User: Which surface of Protein FliT does this antibody Fv cover?

Target: MATLEKQLYDANRAREVLENEVFIQVWADVEQELTKAWQESPARDVEGREKIFLTLQMLRKLHKAIQSTLDSGKLAEKELQHKKTLADRARGIWPQ

Starting design: VH: EVQLVESGGGLVQPGGSLRLSCAASGFKFKYIVMNWVRQAPGKGLEWVGFIRTKLAGGTTEYSTSVKGRFTISRDNSKNTLYLQMNSLRAEDTAVYYCARRGNNGSFEFWGQGTLVTVSS VL: DIQMTQSPSSLSASVGDRVTITCRASSSLGPTHWYQQKPGKAPKLLIYDTSSLQSGVPSRFSGSGSGTDYTLTISSLQPEDFATYYCQQHYVEEFTFGQGTKLEIK

The two are predicted to dock like this:
Amino acid sequence: MATLEKQLYDANRAREVLENEVFIQVWADVEQELTKAWQESPARDVEGREKIFLTLQMLRKLHKAIQSTLDSGKLAEKELQHKKTLADRARGIWPQ
Amino acid sequence: EVQLVESGGGLVQPGGSLRLSCAASGFKFKYIVMNWVRQAPGKGLEWVGFIRTKLAGGTTEYSTSVKGRFTISRDNSKNTLYLQMNSLRAEDTAVYYCARRGNNGSFEFWGQGTLVTVSS
Amino acid sequence: DIQMTQSPSSLSASVGDRVTITCRASSSLGPTHWYQQKPGKAPKLLIYDTSSLQSGVPSRFSGSGSGTDYTLTISSLQPEDFATYYCQQHYVEEFTFGQGTKLEIK
Repeated sequence: MATLEKQLYDANRAREVLENEVFIQVWADVEQELTKAWQESPARDVEGREKIFLTLQMLRKLHKAIQSTLDSGKLAEKELQHKKTLADRARGIWPQ
Repeated sequence: EVQLVESGGGLVQPGGSLRLSCAASGFKFKYIVMNWVRQAPGKGLEWVGFIRTKLAGGTTEYSTSVKGRFTISRDNSKNTLYLQMNSLRAEDTAVYYCARRGNNGSFEFWGQGTLVTVSS
Repeated sequence: DIQMTQSPSSLSASVGDRVTITCRASSSLGPTHWYQQKPGKAPKLLIYDTSSLQSGVPSRFSGSGSGTDYTLTISSLQPEDFATYYCQQHYVEEFTFGQGTKLEIK
């Protein structure tokens, strides 16, 4: 596989994850559970509240990493279409 | 049972606007990427666009033929998908389908469609 | 843009015939799905992921292909199979259908 084609392939795998109904529901449930735990925690429990916050940030970073793979494929798709256009123009200038 | 029911189609003049609705039932709408697909009379199918879930940012993607003129939105509290069509042209005349696509990119569930006719 | 070209555009056949419809994609990046559409009705998914049969679809339908070339085959045509058939593929952001193949009774 060329690098652009691999990026597009991987992006489709990432899209399948992000659009999976079970993944979406479980993610929402976990994020809500941690948010509720933070909201209900005592203000004096500074260490506990910080652990919840860092856990939420880590979950969001994981989601962003999957999204970044998808976004790279969006760019790869456009670049592949651009290469096709240039190849078609070159063939039209020098017919085969 | 998954059901998708489109409404809001009709006759509109070129340059006009129209908003379509799609009522969804039988599944957890808020967790599903939703699509619009259209078919001009006697012609083939053309994907119009989709809207992602709120978790994915609720972002939209459009075909080049409608980009800048059409806007897809959703109301998860009403299980309803919308298509706002502006600057309508004769070539936008079509039956508009609401569709749920599967994880693999196929369109497994379709509504019955609603006809939009753009004519002076 | 992704382009999907179906062949033939239309076809006349008799009940019992073996029918093959082809679909050529402009790029080799994903599986192909197949749909049946009867007049006045929404499309119905027949084959997904190139060769997997959708639930409730008769076994006379089959799909195959790889790269840019994909086929839908009906092994023994039945009266209810007269319809228009579409292939479909997608990139990350774009979904594209073939122009359709109309299958008519001879």

Expert: It covers a mostly helical face, spanning roughly target L8 to W27 and H63 to Q81, with each chain numbered sequentially. All structures and binding effects here are computed, not measured. Each step is compared with the reference, the best design so far.

User: What about heavy-chain Y31S with light-chain L29I and Y91K? Y31 rests on target I24 and Q25, L29 on L8, and Y91 on L8 and E77.

Expert: The trio underperforms in silico and has no reliable pose. Losing two aromatic rings may cost packing, but no swap is isolated.

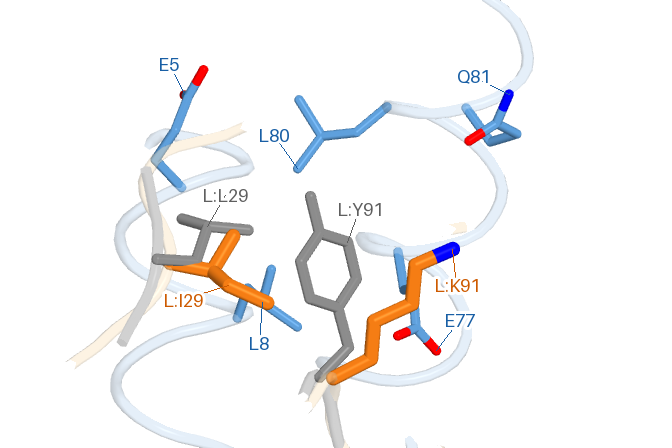
Light-chain Y91K and L29I near target L8 and E77, with old side chains gray, new ones orange and target residues blue. Throughout, dashed lines are the polar contacts of just the one model drawn; only those that persist from model to model count as bonds in the text.

User: And heavy-chain K28T with light-chain Y91S and E94T? K28 hydrogen-bonds to target Q25, and E94 sits near the like-charged E77.

Expert: Predicted binding is about unchanged. S91 hydrogen-bonds to target E77, while both threonines only graze the target. Relieved repulsion may offset the lost contacts.

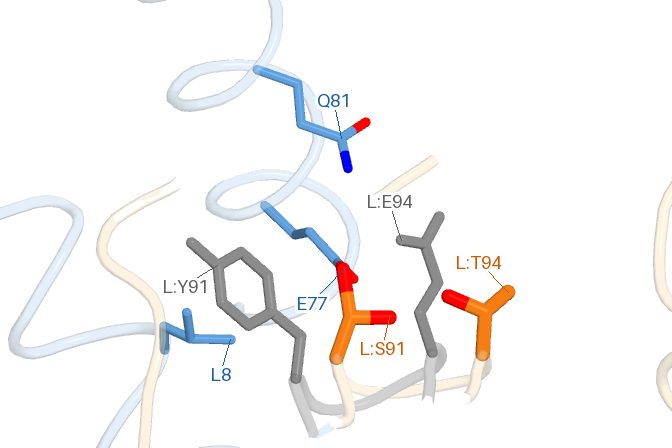
Light-chain Y91S and E94T near target L8, E77 and Q81.

User: How do heavy-chain Y31A and R101G fare? Y31 covers target I24 and Q25; R101 forms a salt bridge with E19, near the positive R15.

Expert: They are predicted to weaken binding. No dependable pose emerges, plausibly because both a ring and a charge pair disappear.

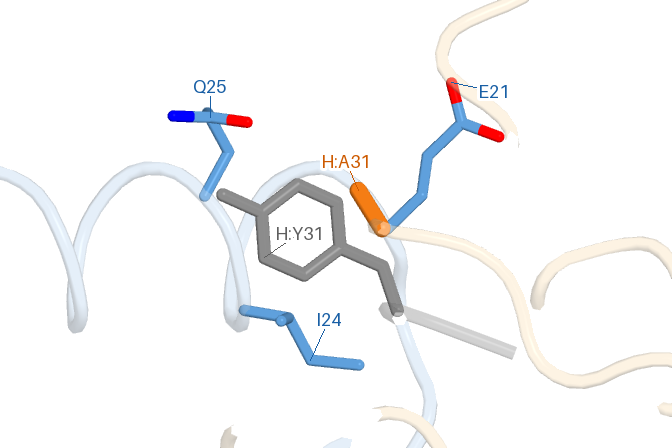
Heavy-chain Y31A near target E21, I24 and Q25.

User: Heavy-chain I32 lies against target E21, and V33 against E19. What of I32G with V33T?

Expert: This pair underperforms in silico, and its placement is uncertain. Both swaps remove nonpolar surface, which may loosen CDR-H1 on the target.

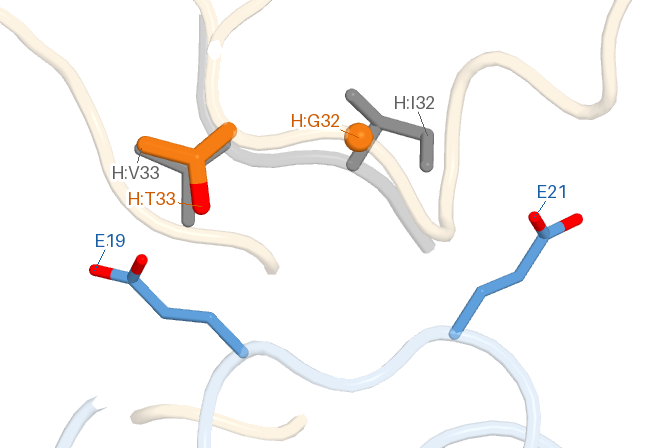
Heavy-chain V33T and I32G, overlaid on the earlier pose, near target E19 and E21.

User: What about heavy-chain V33L and T53V with light-chain H90D? V33 touches target E19, T53 touches I24, and H90 hydrogen-bonds to R15.

Expert: Predicted binding weakens sharply, with no trustworthy pose. Aspartate might suit target R15 but also approaches the acidic E16; the cause remains unclear.

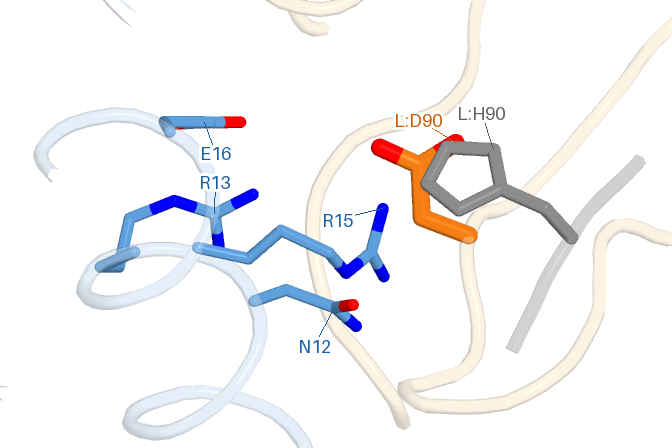
Light-chain H90D near target N12, R15 and E16.

User: Light-chain E93 rests against target K74. What does E93R do alone?

Expert: It underperforms badly in silico and yields no settled pose. Placing arginine beside that lysine probably creates repulsion.

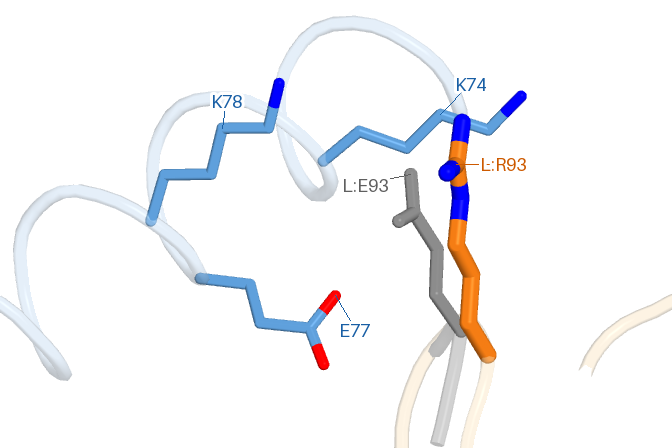
Light-chain E93R near target K74, E77 and K78.

User: And heavy-chain I32T with L55F? I32 meets target E21, while L55 sits on I24, W27 and H63.

Expert: The pair outperforms in silico and becomes the reference. T32 only brushes target E21, and F55 lies against I24 and A28. A ring may suit this nonpolar patch, though the contacts alone don't explain the gain.

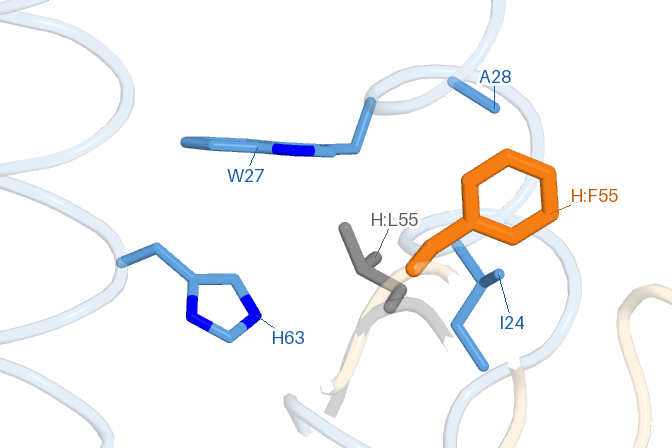
Heavy-chain L55F near target I24, W27, A28 and H63.

User: What of heavy-chain K28N, Y31M and F50V? K28 bonds to target Q25, Y31 covers I24 and Q25, and F50 has no lasting contact.

Expert: They are predicted to weaken binding greatly, leaving the pose unresolved. Contacts around target Q25 may suffer, or F50 may support the binder's own loops.

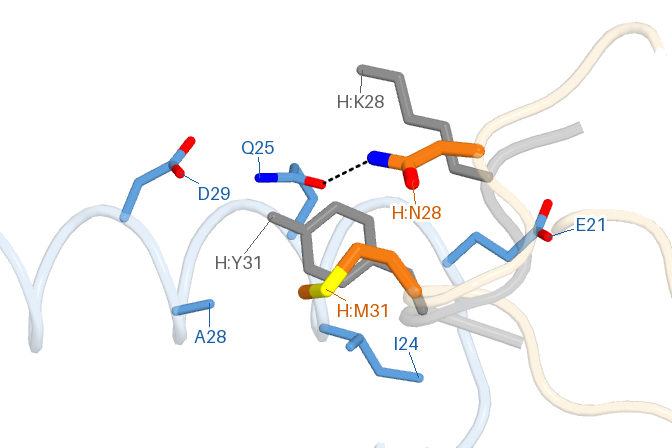
Heavy-chain Y31M and K28N near target I24 and Q25.

User: How about heavy-chain F55G and A56K with light-chain Y91N? F55 touches target I24 and A28, A56 nothing consistently, and Y91 touches E77.

Expert: In silico, this underperforms by a wide margin, without a credible pose. Stripping the ring from the nonpolar patch is one plausible cause.

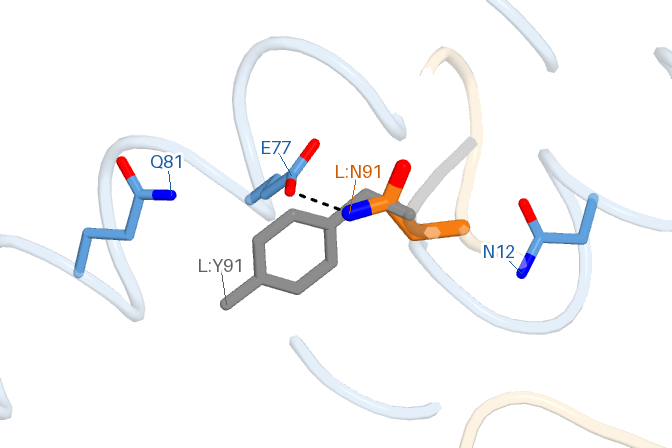
Light-chain Y91N near target N12, E77 and Q81.

User: What does heavy-chain Y31N do alone, replacing the ring on target I24 and Q25?

Expert: It is predicted to strengthen binding and is carried forward. N31 keeps the contact with target I24 and hydrogen-bonds to Q25, while light-chain V92 gains a backbone bond to E77. The amide probably suits glutamine, so ring loss alone is a doubtful explanation for the earlier setbacks at this position.

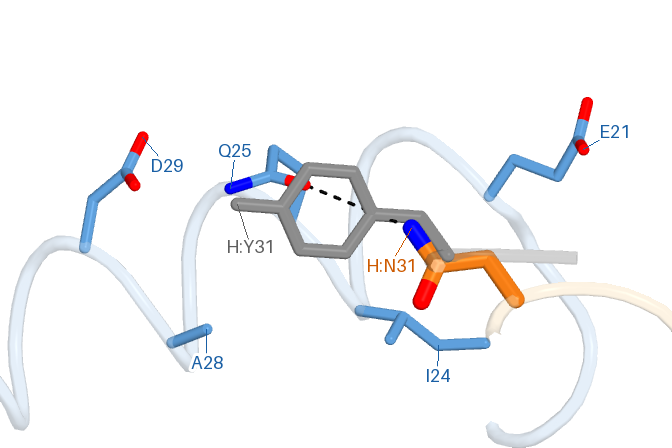
Heavy-chain Y31N near target E21, I24 and Q25.

User: And heavy-chain T32F and A56L with light-chain F95W? T32 grazes target E21, A56 grazes L18 and Q67, and F95 makes no stable contact.

Expert: Together they outperform in silico, giving a new reference. F32 presses on target E21, L56 on L18 and E19, and W95 brushes R15. Light-chain E93 gains a salt bridge to target K74, and heavy-chain K30 replaces K28 in bonding to Q25. Larger side chains probably fill gaps.

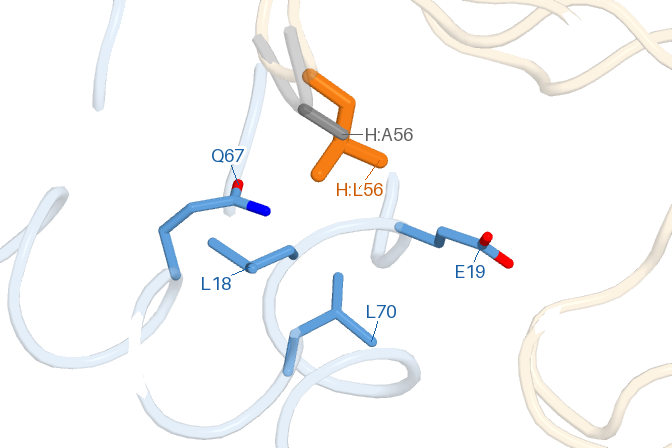
Heavy-chain A56L near target L18, E19, Q67 and L70.

User: What about heavy-chain R52E and N103M with light-chain E94Y? R52 is near target K74. N103 touches E16 and N20, its backbone bonding to R15. E94 bonds to Q81 beside E77.

Expert: The set performs about level in silico, so the reference stays. E52 pairs with target R15 but sits against the like-charged E19. M103 still touches E16 and N20 without the backbone bond, and Y94 rests on E77. Gains and losses seem to cancel.

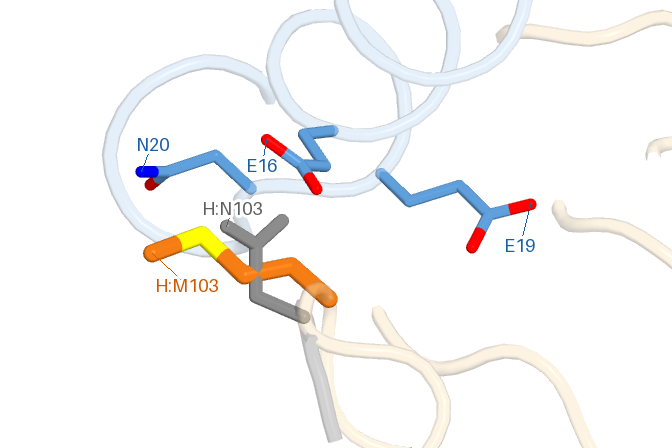
Heavy-chain N103M near target E16, E19 and N20.

User: And light-chain H90S with E93R? H90 now skims target N12 and R15; E93 pairs with K74, and its backbone bonds to E77.

Expert: A large loss of binding is predicted, with no reliable pose. Arginine would replace the salt bridge with repulsion, consistent with its result alone.

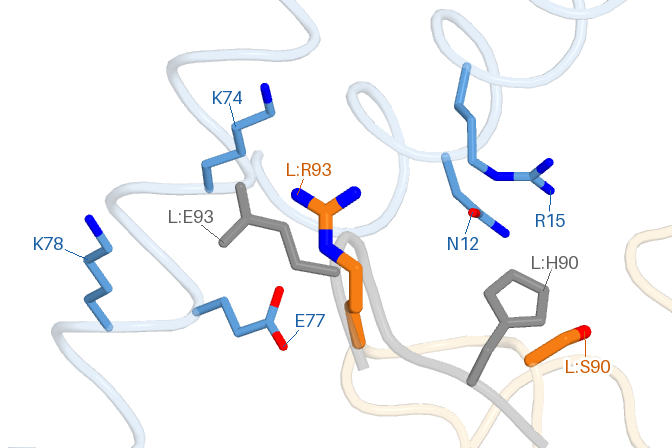
Light-chain E93R and H90S, overlaid on the earlier pose, near target R15, K74 and E77.

User: What of heavy-chain F55Y with light-chain V92G? F55 now nestles among target L18, F23, I24, W27 and H63. V92 touches G73, its backbone bonding to E77.

Expert: The pair underperforms severely in silico, and its placement is unclear. A hydroxyl may fit poorly in that pocket, or glycine may slacken CDR-L3.

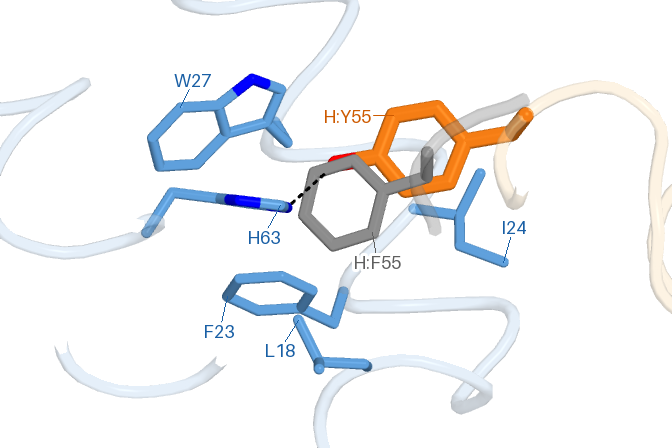
Heavy-chain F55Y near target L18, F23, I24, W27 and H63.

User: How about heavy-chain G57D and N103S with light-chain E93T? G57 has no regular contact, N103 meets target R15, E16 and N20, and E93 pairs with K74 near the acidic E77.

Expert: These swaps are predicted to strengthen binding and enter the reference. D57 stays clear of the target, and S103 preserves the old contacts. T93 touches target K74 and hydrogen-bonds to E77 through both side chain and backbone, while heavy-chain R52 gains a salt bridge to E19. Trading repulsion from E77 for a hydrogen bond may outweigh the lost K74 salt bridge, though no swap is isolated.

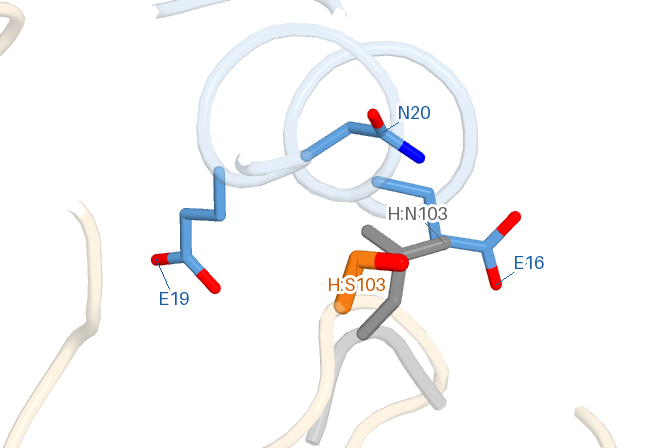
Heavy-chain N103S near target E16, E19 and N20.

User: What does heavy-chain F55V do alone, in the pocket of target L18, F23, I24, W27 and H63?

Expert: It underperforms heavily in silico. V55 keeps target I24 and H63, including a backbone bond to H63, but loses L18, F23 and W27. Valine appears too small to fill the pocket.

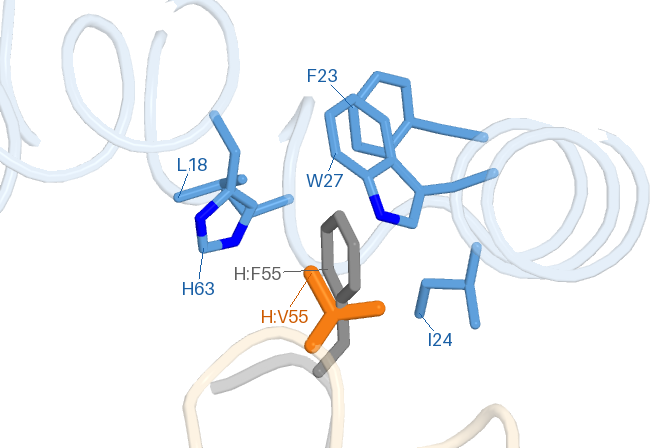
Heavy-chain F55V near target L18, F23, I24, W27 and H63.

User: And heavy-chain S103Y with G105F? S103 meets target R15, E16 and N20, while G105 just reaches R15.

Expert: Binding is predicted to weaken substantially. Y103 retains only target N20, losing the backbone bond to R15, and F105 lies on N12, R15 and E16. Despite the new contacts, two rings may crowd CDR-H3 against this polar surface.

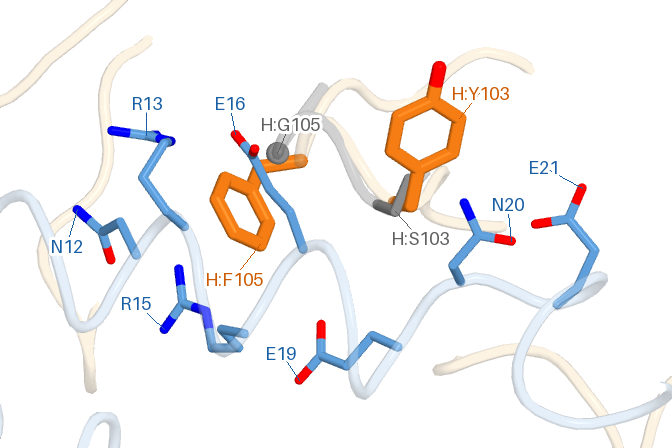
Heavy-chain S103Y and G105F near target N12, R15, E16 and N20.

User: Which design is best overall?

Expert: The one carrying heavy-chain Y31N, I32F, L55F, A56L, G57D and N103S with light-chain E93T and F95W. It far outperforms the start in silico, with a confidently modelled interface.

Final design: VH: EVQLVESGGGLVQPGGSLRLSCAASGFKFKNFVMNWVRQAPGKGLEWVGFIRTKFLDGTTEYSTSVKGRFTISRDNSKNTLYLQMNSLRAEDTAVYYCARRGSNGSFEFWGQGTLVTVSS VL: DIQMTQSPSSLSASVGDRVTITCRASSSLGPTHWYQQKPGKAPKLLIYDTSSLQSGVPSRFSGSGSGTDYTLTISSLQPEDFATYYCQQHYVTEWTFGQGTKLEIK

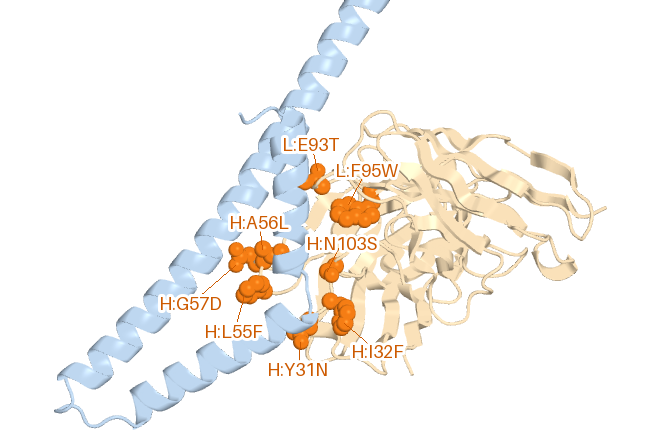
The final complex, with the target pale blue, the binder pale orange and changed side chains as orange spheres.

User: What does this target want from a binder?

Expert: The predictions favor phenylalanine at heavy-chain 55, filling the pocket of target L18, F23, I24, W27 and H63, and asparagine at heavy-chain 31, bonding to Q25. Single swaps support both choices.

Evidence from grouped swaps favors nonpolar bulk at heavy-chain 32 and 56, against target E21 and L18, and tryptophan at light-chain 95 against R15. It also favors small polar residues at heavy-chain 103, beside target E16 and N20, and light-chain 93, bonding to E77. Heavy-chain R52 and R101 supply salt bridges to target E19.

The predictions argue against shrinking heavy-chain 55, placing arginine at light-chain 93 beside target K74, and adding rings at heavy-chain 103 and 105 together.